Mutating a minibinder against DHRS9

A phenylalanine on one helix of the target is the landmark of this site, an aromatic ring near a largely hydrophobic strand, with lysines and arginines around the edges. The target is dehydrogenase/reductase SDR family member 9 (DHRS9) from jawed vertebrates, possibly just one domain of it, and the binder has 92 residues. Every structure and binding effect described here is computed, with nothing measured.

Target sequence: MLFWVLALLILCGFLWNYKRQLKIADITDKYIFITGCDTGFGNLAARTFDKKGFRVIAACLTESGSTALKADTSEKLHTVLLDVTDPENVKRTAQWVKNQVGEKGLWGLINNAGVLGVLAPTDWLTVEDYREPIEVNLFGLINVTLNMLPLVKKAQGRVINVSSIGGRLAFGGGGYSPSKYAVEGFNDSLR

Starting binder: RIIFMNYYSFNDDDDDDDDDEFKKIVMIADLQNKIEDNDDVDDDELEAFFEMFDDDDLQDVVDMLEKEIPDDNKIAQKVIRLMRRELARRRS

In silico complex, binder last:
Amino acid sequence: MLFWVLALLILCGFLWNYKRQLKIADITDKYIFITGCDTGFGNLAARTFDKKGFRVIAACLTESGSTALKADTSEKLHTVLLDVTDPENVKRTAQWVKNQVGEKGLWGLINNAGVLGVLAPTDWLTVEDYREPIEVNLFGLINVTLNMLPLVKKAQGRVINVSSIGGRLAFGGGGYSPSKYAVEGFNDSLR
Amino acid sequence: RIIFMNYYSFNDDDDDDDDDEFKKIVMIADLQNKIEDNDDVDDDELEAFFEMFDDDDLQDVVDMLEKEIPDDNKIAQKVIRLMRRELARRRS
């Protein structure tokens, strides 16, 4: 009896450790790419995924944002400098990400980089007041997504487009609202 | 508000569990961001937490808010009270 009880406990210990090793490996094989990680939601998302053991690649617009985030996170988290509106910067970043993730691919893409731009009554605005949110929130998002999509497909991963700004904003003109409606159209084409 | 989009070309049943874990992490980060910005968290957002988070996960969110957010943050204290009320309801 004592021998069989001890043998069972040893076997259960090995099985528990084996299952734990499989779980740890699964998480550490999952790469998450997040844009707009200098502050706010993107910064917190990067930290939360890093704490959970995911391999986070956090794209920051500024060197100071990159340095601060790297100082507060694990050695597994990488930062890159990325302006989503710069096609060459996005292309170089996508190639670097490809080299990091290899055959595992990109398990998650979080398009968080975004701006509100000018918010005012529509009859106060010109078309130029619309450009910044369109460039960042739509074209920047499309550019990042198209460059990362082969990596996302390789991992059978997911894409999240962040469109939240605190509360409901039911006021007039500016490029933000059009940019978010256009992103929904782009998302539909990915399906 | 956050719009969650899944894009994957080749599915398996395991992907549904992974999507839930991914969504939970994103929801926690969004909640913390709103609280730190002093944005109110409405009933629809809390109901989404209650639908997605089991008792252990919801307790973990409560514990995180108590640890990471100053105890004089009124929005965090409201959220903690409502989450504890939901936990009590589930156990009754």
């Amino acid at each position: 009896m004592l021998f069989w009880v001890l043998a069972l406990l040893i076997l259960c210990g090995f099985l528990w450790n084996y299952k734990r090793q499989l779980k740890i490996a699964d998480i550490t094989d999952k790469y998450i790419f997040i844009t707009g990680c200098d502050t706010g939601f993107g910064n917190l998302a990067a930290r939360t995924f890093d704490k959970k053991g995911f391999r986070v690649i956090a794209a920051c617009l500024t060197e100071s944002g990159s340095t601060a985030l790297k100082a507060d996170t694990s050695e597994k988290l990488h930062t890159v400098l990325l302006d989503v509106t710069d096609p060459e910067n996005v292309k170089r970043t996508a190639q670097w990400v490809k080299n990091q993730v290899g055959e595992k691919g990109l398990w998650g893409l979080i398009n968080n980089a975004g701006v509100l731009g000018v918010l005012a009554p529509t009859d106060w605005l010109t078309v130029e007041d619309y450009r910044e949110p369109i460039e960042v929130n739509l074209f920047g998002l499309i550019n990042v997504t198209l460059n990362m999509l082969p990596l996302v497909k390789k991992a059978q991963g997911r894409v999240i487009n962040v469109s939240s700004i605190g509360g409901r904003l039911a006021f007039g003109g500016g490029g933000y609202s059009p940019s978010k409606y256009a992103v929904e159209g782009f998302n539909d084409s990915l399906r | 508000r956050i719009i969650f989009m899944n894009y994957y070309s080749f599915n398996d049943d395991d992907d549904d569990d992974d999507d839930d874990e991914f969504k939970k992490i994103v929801m926690i980060a969004d909640l913390q961001n709103k609280i730190e910005d002093n944005d109110d968290v409405d009933d629809d957002e809390l109901e989404a937490f209650f639908e997605m988070f089991d008792d252990d996960d919801l307790q973990d969110v409560v514990d995180m808010l108590e640890k990471e957010i100053p105890d004089d943050n009124k929005i965090a204290q409201k959220v903690i009270r409502l989450m504890r009320r939901e936990l009590a309801r589930r156990r009754s």

That landmark is the target's Phe41. The binder's first helix lies across it and continues toward the target's Phe49 and Trp107, while the binder's first strand runs near target residues 158 to 163. Each round mutates the parent, meaning the best binder so far.

Round 1 changes Phe4 to Val and Met5 to Arg in the binder's strand. Phe4 has no lasting contact, and Met5 only grazes the target's Ile160 and Asn161. The prediction: a far worse binder. The variant cannot be placed reliably on the target. A charge near hydrophobic Ile160 may be costly, but the two mutations cannot be separated.

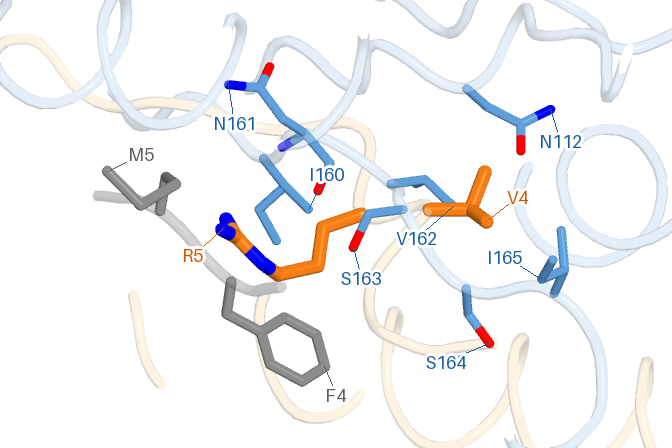
Phe4 to Val and Met5 to Arg, laid onto the parent's pose near target residues Ile160 to Ile165, with old side chains gray, new ones orange and the target blue. Each close-up shows one of several predicted models, with close polar atoms joined by dashes; the description keeps to bonds found in a majority of the models.

Round 2 changes Asp19 to Tyr and Asn33 to Thr. Asp19 forms a salt bridge with the target's Arg158, while Asn33 rests against the target's Gly40, Phe41 and Leu44 and hydrogen-bonds to the Phe41 backbone. If these mutations are introduced, predicted binding weakens sharply. No dependable pose emerges, perhaps because both ends of the helix are disturbed at once.

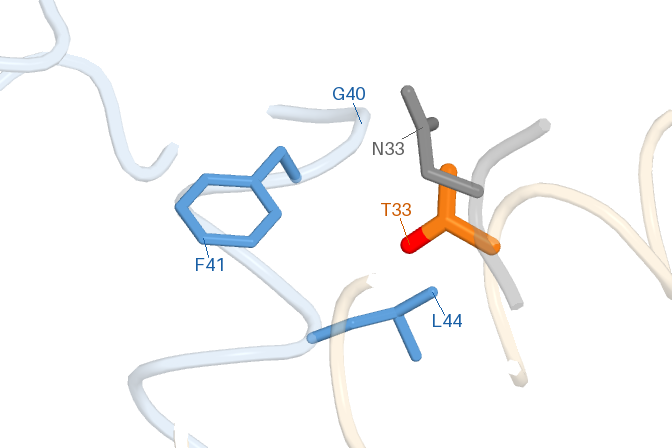
Asn33 to Thr, with the target's Gly40, Phe41 and Leu44.

Round 3 changes Arg1 to Ala and Phe22 to Ile. Arg1 brushes the target's Ser164 and Ile165, and Phe22 nestles among the target's Ile32, Phe49, Trp107, Ile110, Arg158 and Ile160. Should these changes be made, recognition is expected to deteriorate badly. The variant's position is uncertain. Phe22 is the likelier culprit, since a smaller, branched side chain would struggle to fill so broad a pocket.

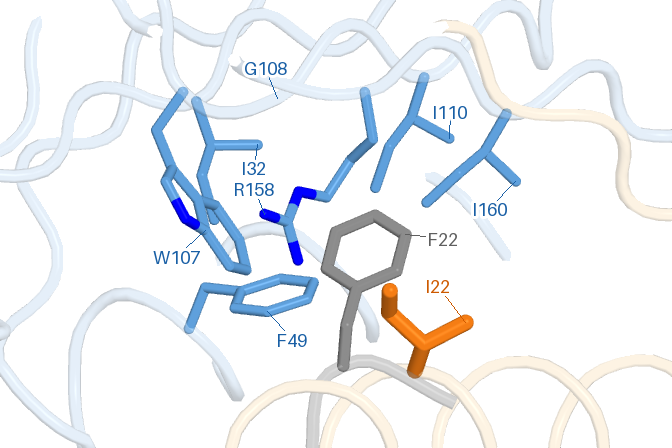
Phe22 to Ile, among the target's Ile32, Phe49, Trp107, Ile110 and Ile160.

Round 4 changes that same pocket residue, Phe22, to Pro, along with Asp39 to His. Asp39 sits in a loop, just within reach of the target's Gly166. The pair is worth a look, because it impairs predicted binding. The binder shifts to another pose, with Pro22 against the target's Leu44 and His39 hydrogen-bonded to the target's Asp26. Proline lacks the aromatic ring and tends to break helices, which may explain the move.

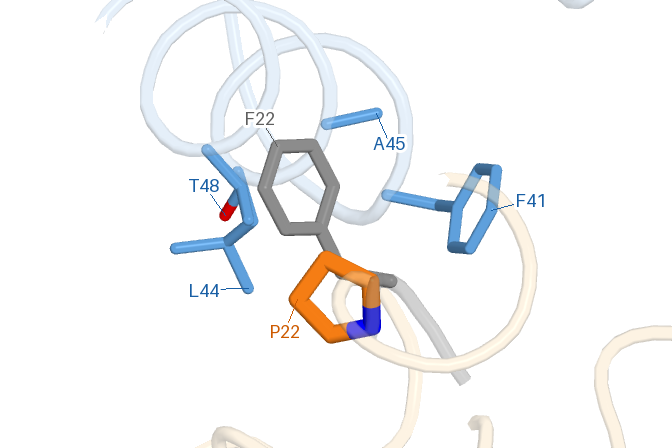
Phe22 to Pro, with the old binder laid onto the new pose near the target's Phe41, Leu44, Ala45 and Thr48.

Round 5 changes the lightly engaged Arg1 to Gly, and Phe10, which leans on the target's Gln156, to Ala. So, variant versus parent: they are predicted to bind about the same. Gly1 skims the target's Ile165 and Gly166, Ala10 hardly reaches Gln156, and the binder's Asp39 gains a salt bridge to the target's Arg168. Neither old side chain seems essential at this stage.

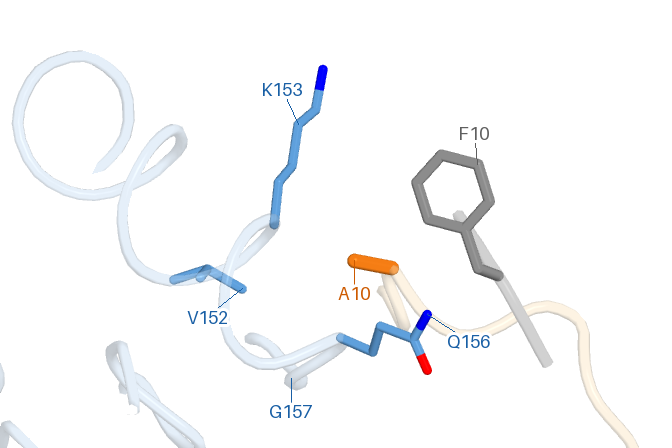
Phe10 to Ala, with the old binder laid onto the new pose by the target's Val152, Lys153 and Gln156.

Round 6 changes Ile3 to Leu and Asn33 to Tyr. Ile3 only brushes the target's Asn161 and Ser163, and Asn33 sits against the target's Gly40, Phe41 and Leu44. The prediction: a better binder, which becomes the parent. Leu3 reaches the target's Phe41 and Val162, while Tyr33 keeps the old neighbors without the backbone hydrogen bond. The binder's Glu21 also gains a salt bridge to the target's Lys30. More nonpolar surface around Phe41 plausibly helps, though the credit could belong to either mutation.

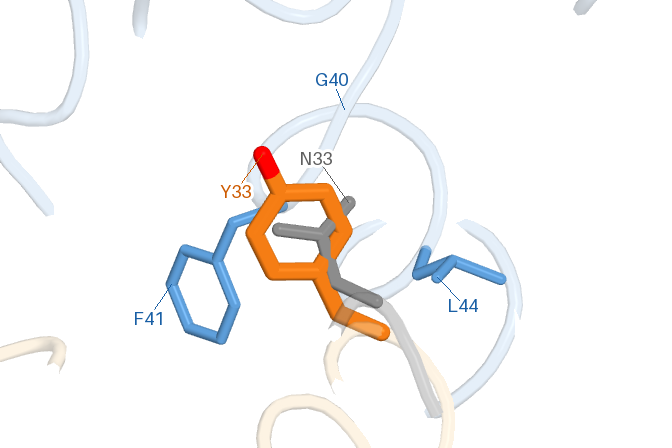
Asn33 to Tyr, beside the target's Gly40, Phe41 and Leu44.

Round 7 changes Asp18 to Gln. Asp18 pairs with the target's Lys30 and both touches and hydrogen-bonds to the target's Trp107. If glutamine is introduced, modelled binding weakens greatly. Gln18 keeps the Trp107 contacts, but both its own salt bridge to Lys30 and that of the binder's Glu21 vanish. The longer side chain may fit poorly here, and Lys30 is left without either partner.

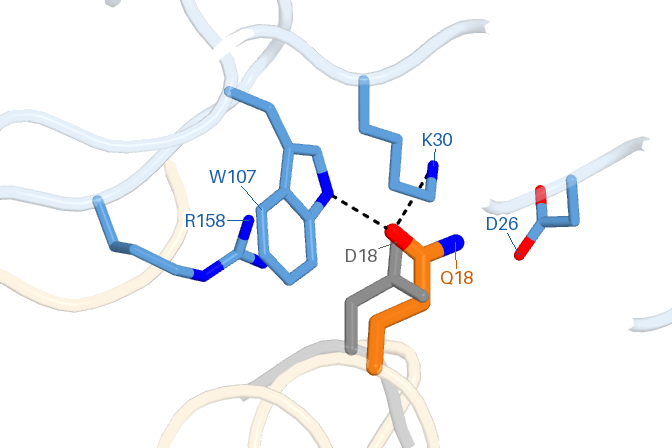
Asp18 to Gln, near the target's Asp26, Lys30, Trp107 and Arg158.

Round 8 changes Tyr7 to Phe, at a strand position lying against the target's Arg158 and Ile160. Should this mutation be made, recognition is predicted to improve, so Phe7 joins the parent. The ring keeps the same neighbors, while the binder's Leu3 slips off the target's Phe41. No new contact explains the gain, but the hydroxyl may have been unwelcome beside hydrophobic Ile160.

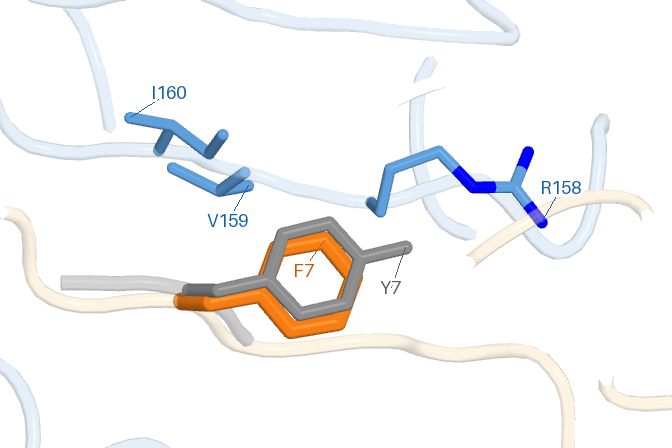
Tyr7 to Phe, with the target's Arg158, Val159 and Ile160.

Round 9 changes the new Phe7, still against the target's Arg158 and Ile160, to His. This is worth a look, because it severely impairs computed binding. His7 touches the same residues, but the binder's Met5, Asn6 and Val26 lose hold of the target's Phe41, Asn187 and Ile160, respectively. A smaller, more polar ring probably seats the strand less well.

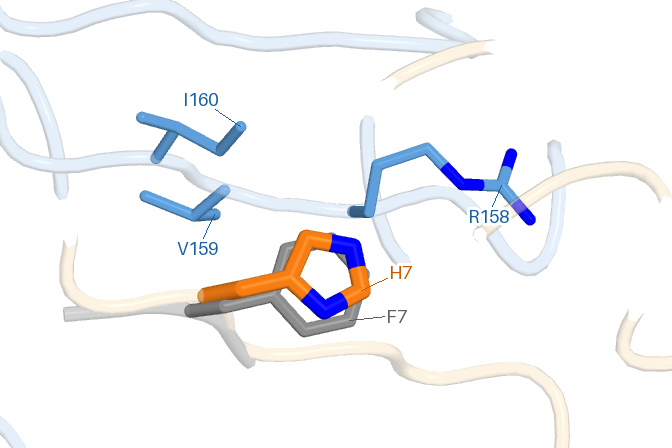
Phe7 to His, with the target's Arg158, Val159 and Ile160.

Round 10 changes Asn6 to Gly and Ala29 to Gly. Asn6 makes a backbone hydrogen bond with the target's Asn161 and touches the target's Asn187, while Ala29 meets the target's Ala45. So, variant versus parent: the variant is predicted to bind far more weakly. It finds no trustworthy pose. Glycine's flexibility could loosen the strand, the helix or both.

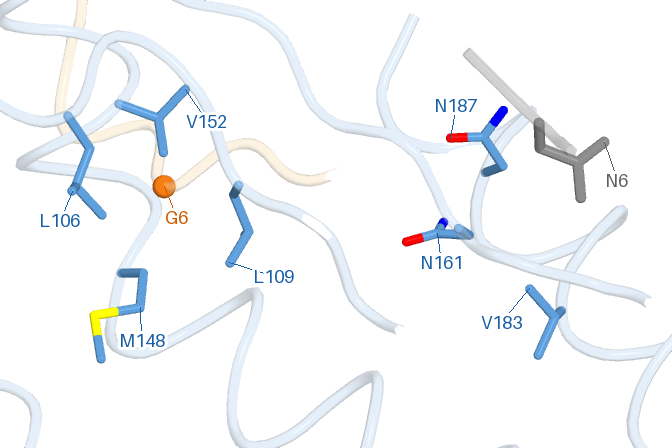
Asn6 to Gly, laid onto the parent's pose near the target's Asn161, Val183 and Asn187.

Round 11 changes only Asn6, with its ties to the target's Asn161 and Asn187, this time to Glu. The prediction: essentially no change in binding, and the parent stays. Glu6 preserves the backbone hydrogen bond and lies against the target's Glu184 despite their like charges. The backbone pairing seems to matter more here than the side chain's identity.

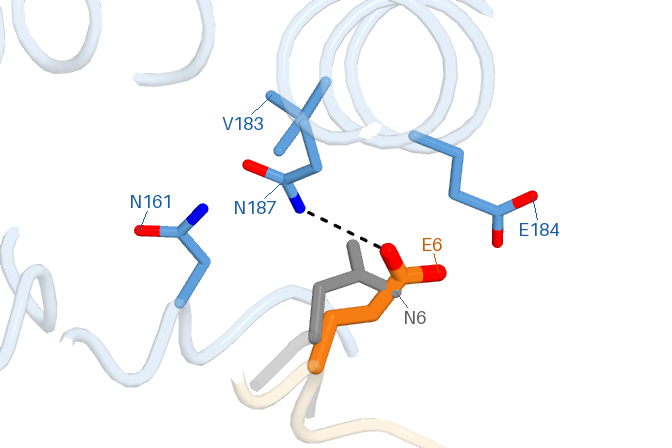
Asn6 to Glu, near the target's Asn161, Glu184 and Asn187.

Round 12 changes Phe7 to Val, again beside the target's Arg158 and Ile160. If valine is introduced, binding is expected to weaken drastically. Val7 still touches both residues, but the binder's Asn6 loses its backbone bond to the target's Asn161, and Met5 leaves the target's Phe41. Hydrophobicity alone appears insufficient. The ranking of Phe over Tyr over His and Val suggests a need for a large, nonpolar ring.

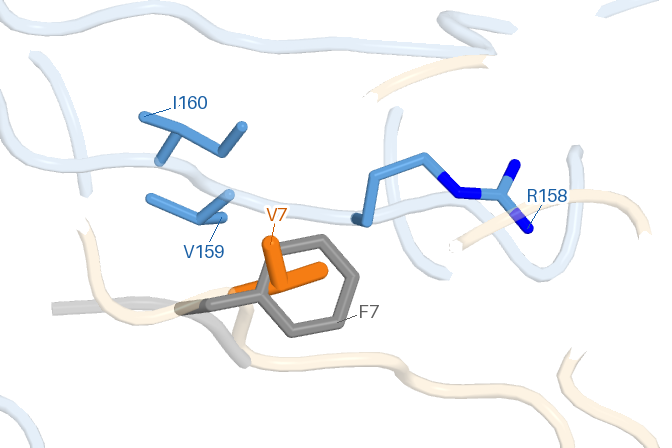
Phe7 to Val, with the target's Arg158, Val159 and Ile160.

Round 13 changes Asp39, which grazes the target's Gly166, to Ser. Should this be done, predicted recognition continues about as before, and the mutation is not kept. Ser39 makes no lasting contact, and although the binder's Leu3 picks up the target's Phe41 and Val162, there is no net gain. This loop position looks peripheral.

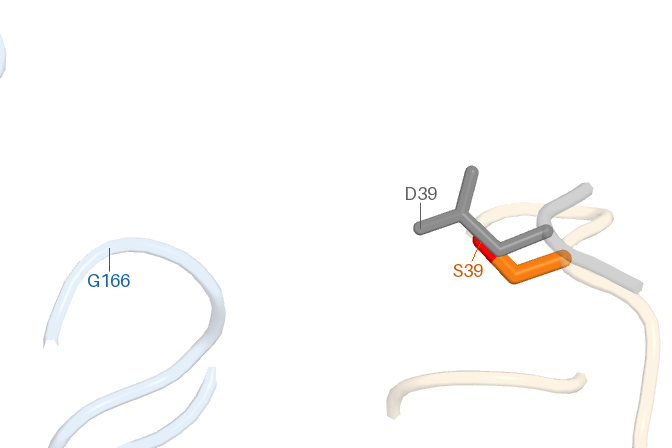
Asp39 to Ser, near the target's Gly166.

Round 14 changes Asp18 to Leu and Asp30 to Ile. Asp18 holds the target's Lys30 and Trp107, and Asp30 rests on the target's Phe41. The pair is worth a look, because it greatly impairs modelled binding. Leu18 touches the target's Ile27, Lys30 and Trp107 but forms neither a salt bridge nor a hydrogen bond, and Ile30 stays on Phe41. A bulky, greasy group may suit the polar spot at 18 poorly, though Ile30 could share the blame.

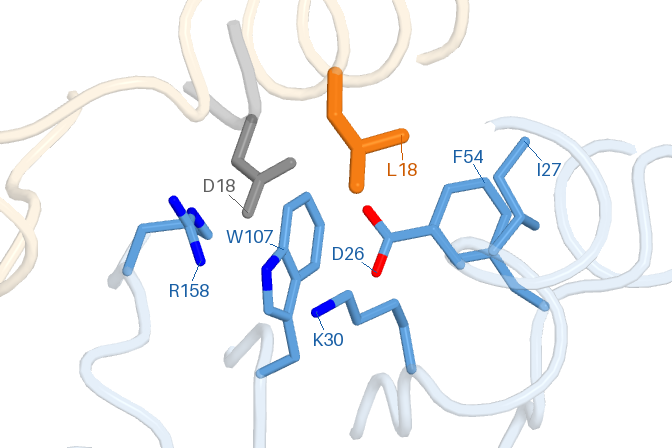
Asp18 to Leu, among the target's Ile27, Lys30, Trp107 and Arg158.

Round 15 changes Phe10 to Tyr and Ala29 to Asn. In this parent, Phe10 lies among the target's Leu149, Val152, Lys153 and Gln156, and Ala29 faces the target's Ala45. So, variant versus parent: the variant is predicted to be much weaker. Yet Tyr10 adds a hydrogen bond to the backbone of the target's Leu190, and Asn29 adds one to the target's Thr48. Meanwhile the binder's Asp18 loses its hydrogen bond to the target's Trp107, and Phe22 loses the target's Ile32. Either larger side chain might be nudging the helix out of place.

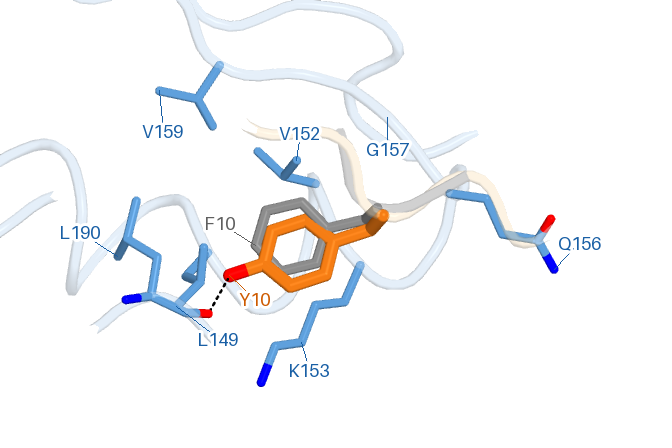
Phe10 to Tyr, near the target's Leu149, Val152, Lys153, Gln156 and Leu190.

Round 16 changes Asp18 to Ser and Asp30 to Met, revisiting the contacts with the target's Lys30 and Trp107 and with its Phe41. The prediction: no real change in binding, so the parent stands. Ser18 merely touches Trp107, and Met30 remains on Phe41. The salt bridge from position 18 is therefore dispensable in this combination. Small serine may fit where Gln and Leu do not, or Met30 may offset a loss.

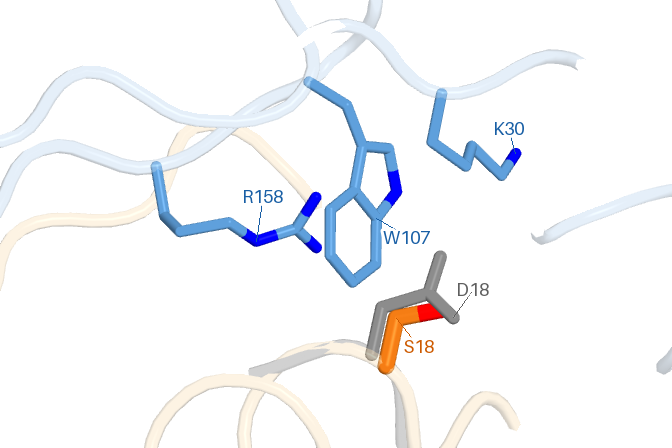
Asp18 to Ser, with the target's Lys30, Trp107 and Arg158.

Round 17 changes Ile2 to Pro and Met5 to Phe. Ile2 now has no stable contact, while Met5 lies against the target's Phe41, Ile160 and Val162. If these mutations are introduced, predicted binding improves, and both enter the parent. Phe5 occupies the same hydrophobic patch, and Pro2 skims target residues 163 to 165. The binder's Leu3 regains Phe41 and Val162, and Phe4 meets the target's Ile165. A rigid ring may fill the patch better than methionine, although proline could also help by steadying the start of the strand.

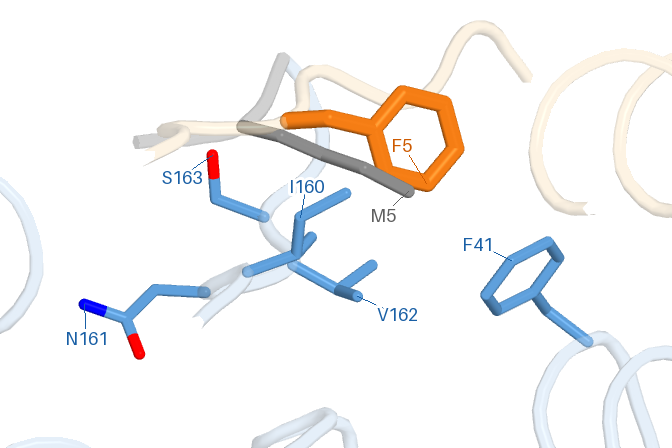
Met5 to Phe, among the target's Phe41, Ile160 and Val162.

Round 18 changes Asp19 to Asn and Asp60 to Glu. Asp19 is salt-bridged to the target's Arg158, and Asp60, in the third helix, has no persistent contact. Should these changes be made, recognition is expected to stay about level, and neither is kept. Asn19 hydrogen-bonds to Arg158, and Glu60 reaches the target's Lys52 for a salt bridge. The two effects may cancel, or both may be small.

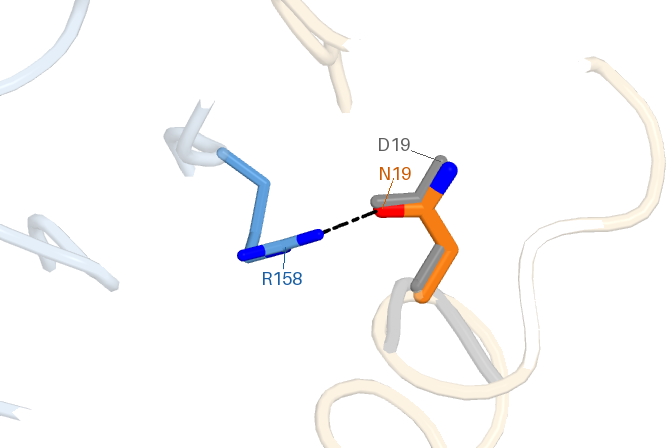
Asp19 to Asn, with the target's Arg158.

The best design is the one from round 17, carrying Pro2, Leu3, Phe5, Phe7 and Tyr33. Its predicted binding is far better than the starting binder's, and its interface is modelled with confidence.

Final binder: RPLFFNFYSFNDDDDDDDDDEFKKIVMIADLQYKIEDNDDVDDDELEAFFEMFDDDDLQDVVDMLEKEIPDDNKIAQKVIRLMRRELARRRS

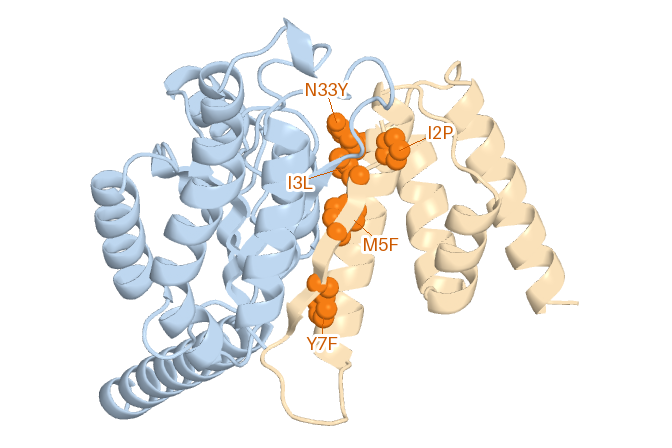
The final complex, with the target pale blue, the binder pale orange and side chains that differ from the start as orange spheres.

What the predictions favor against this target is a paired strand and a helix sharing one hydrophobic surface. Binder residues 4, 6 and 8 make backbone hydrogen bonds to the target's Ser163, Asn161 and Val159. Between them, Phe7 is the clearest side-chain preference, a large nonpolar ring against the target's Arg158 and Ile160. The binder's Leu3, Phe5 and Tyr33 surround the target's Phe41, though each arrived with a second mutation. On the helix, the predictions favor keeping Phe22 in the pocket by the target's Phe49 and Trp107, Ile25 and Val26 beside it, and a small Ala29.

At the rim, the binder's Asp18, Glu21 and Asp19 meet the target's Lys30 and Arg158, and short polar substitutes at 18 and 19 are tolerated in the pairs tried. The clearest things to avoid are His or Val at 7 and Gln at 18. With less certainty, since they come in pairs, the predictions also disfavor Arg at 5, Gly at 6, Leu at 18, Ile or Pro at 22, and Gly or Asn at 29.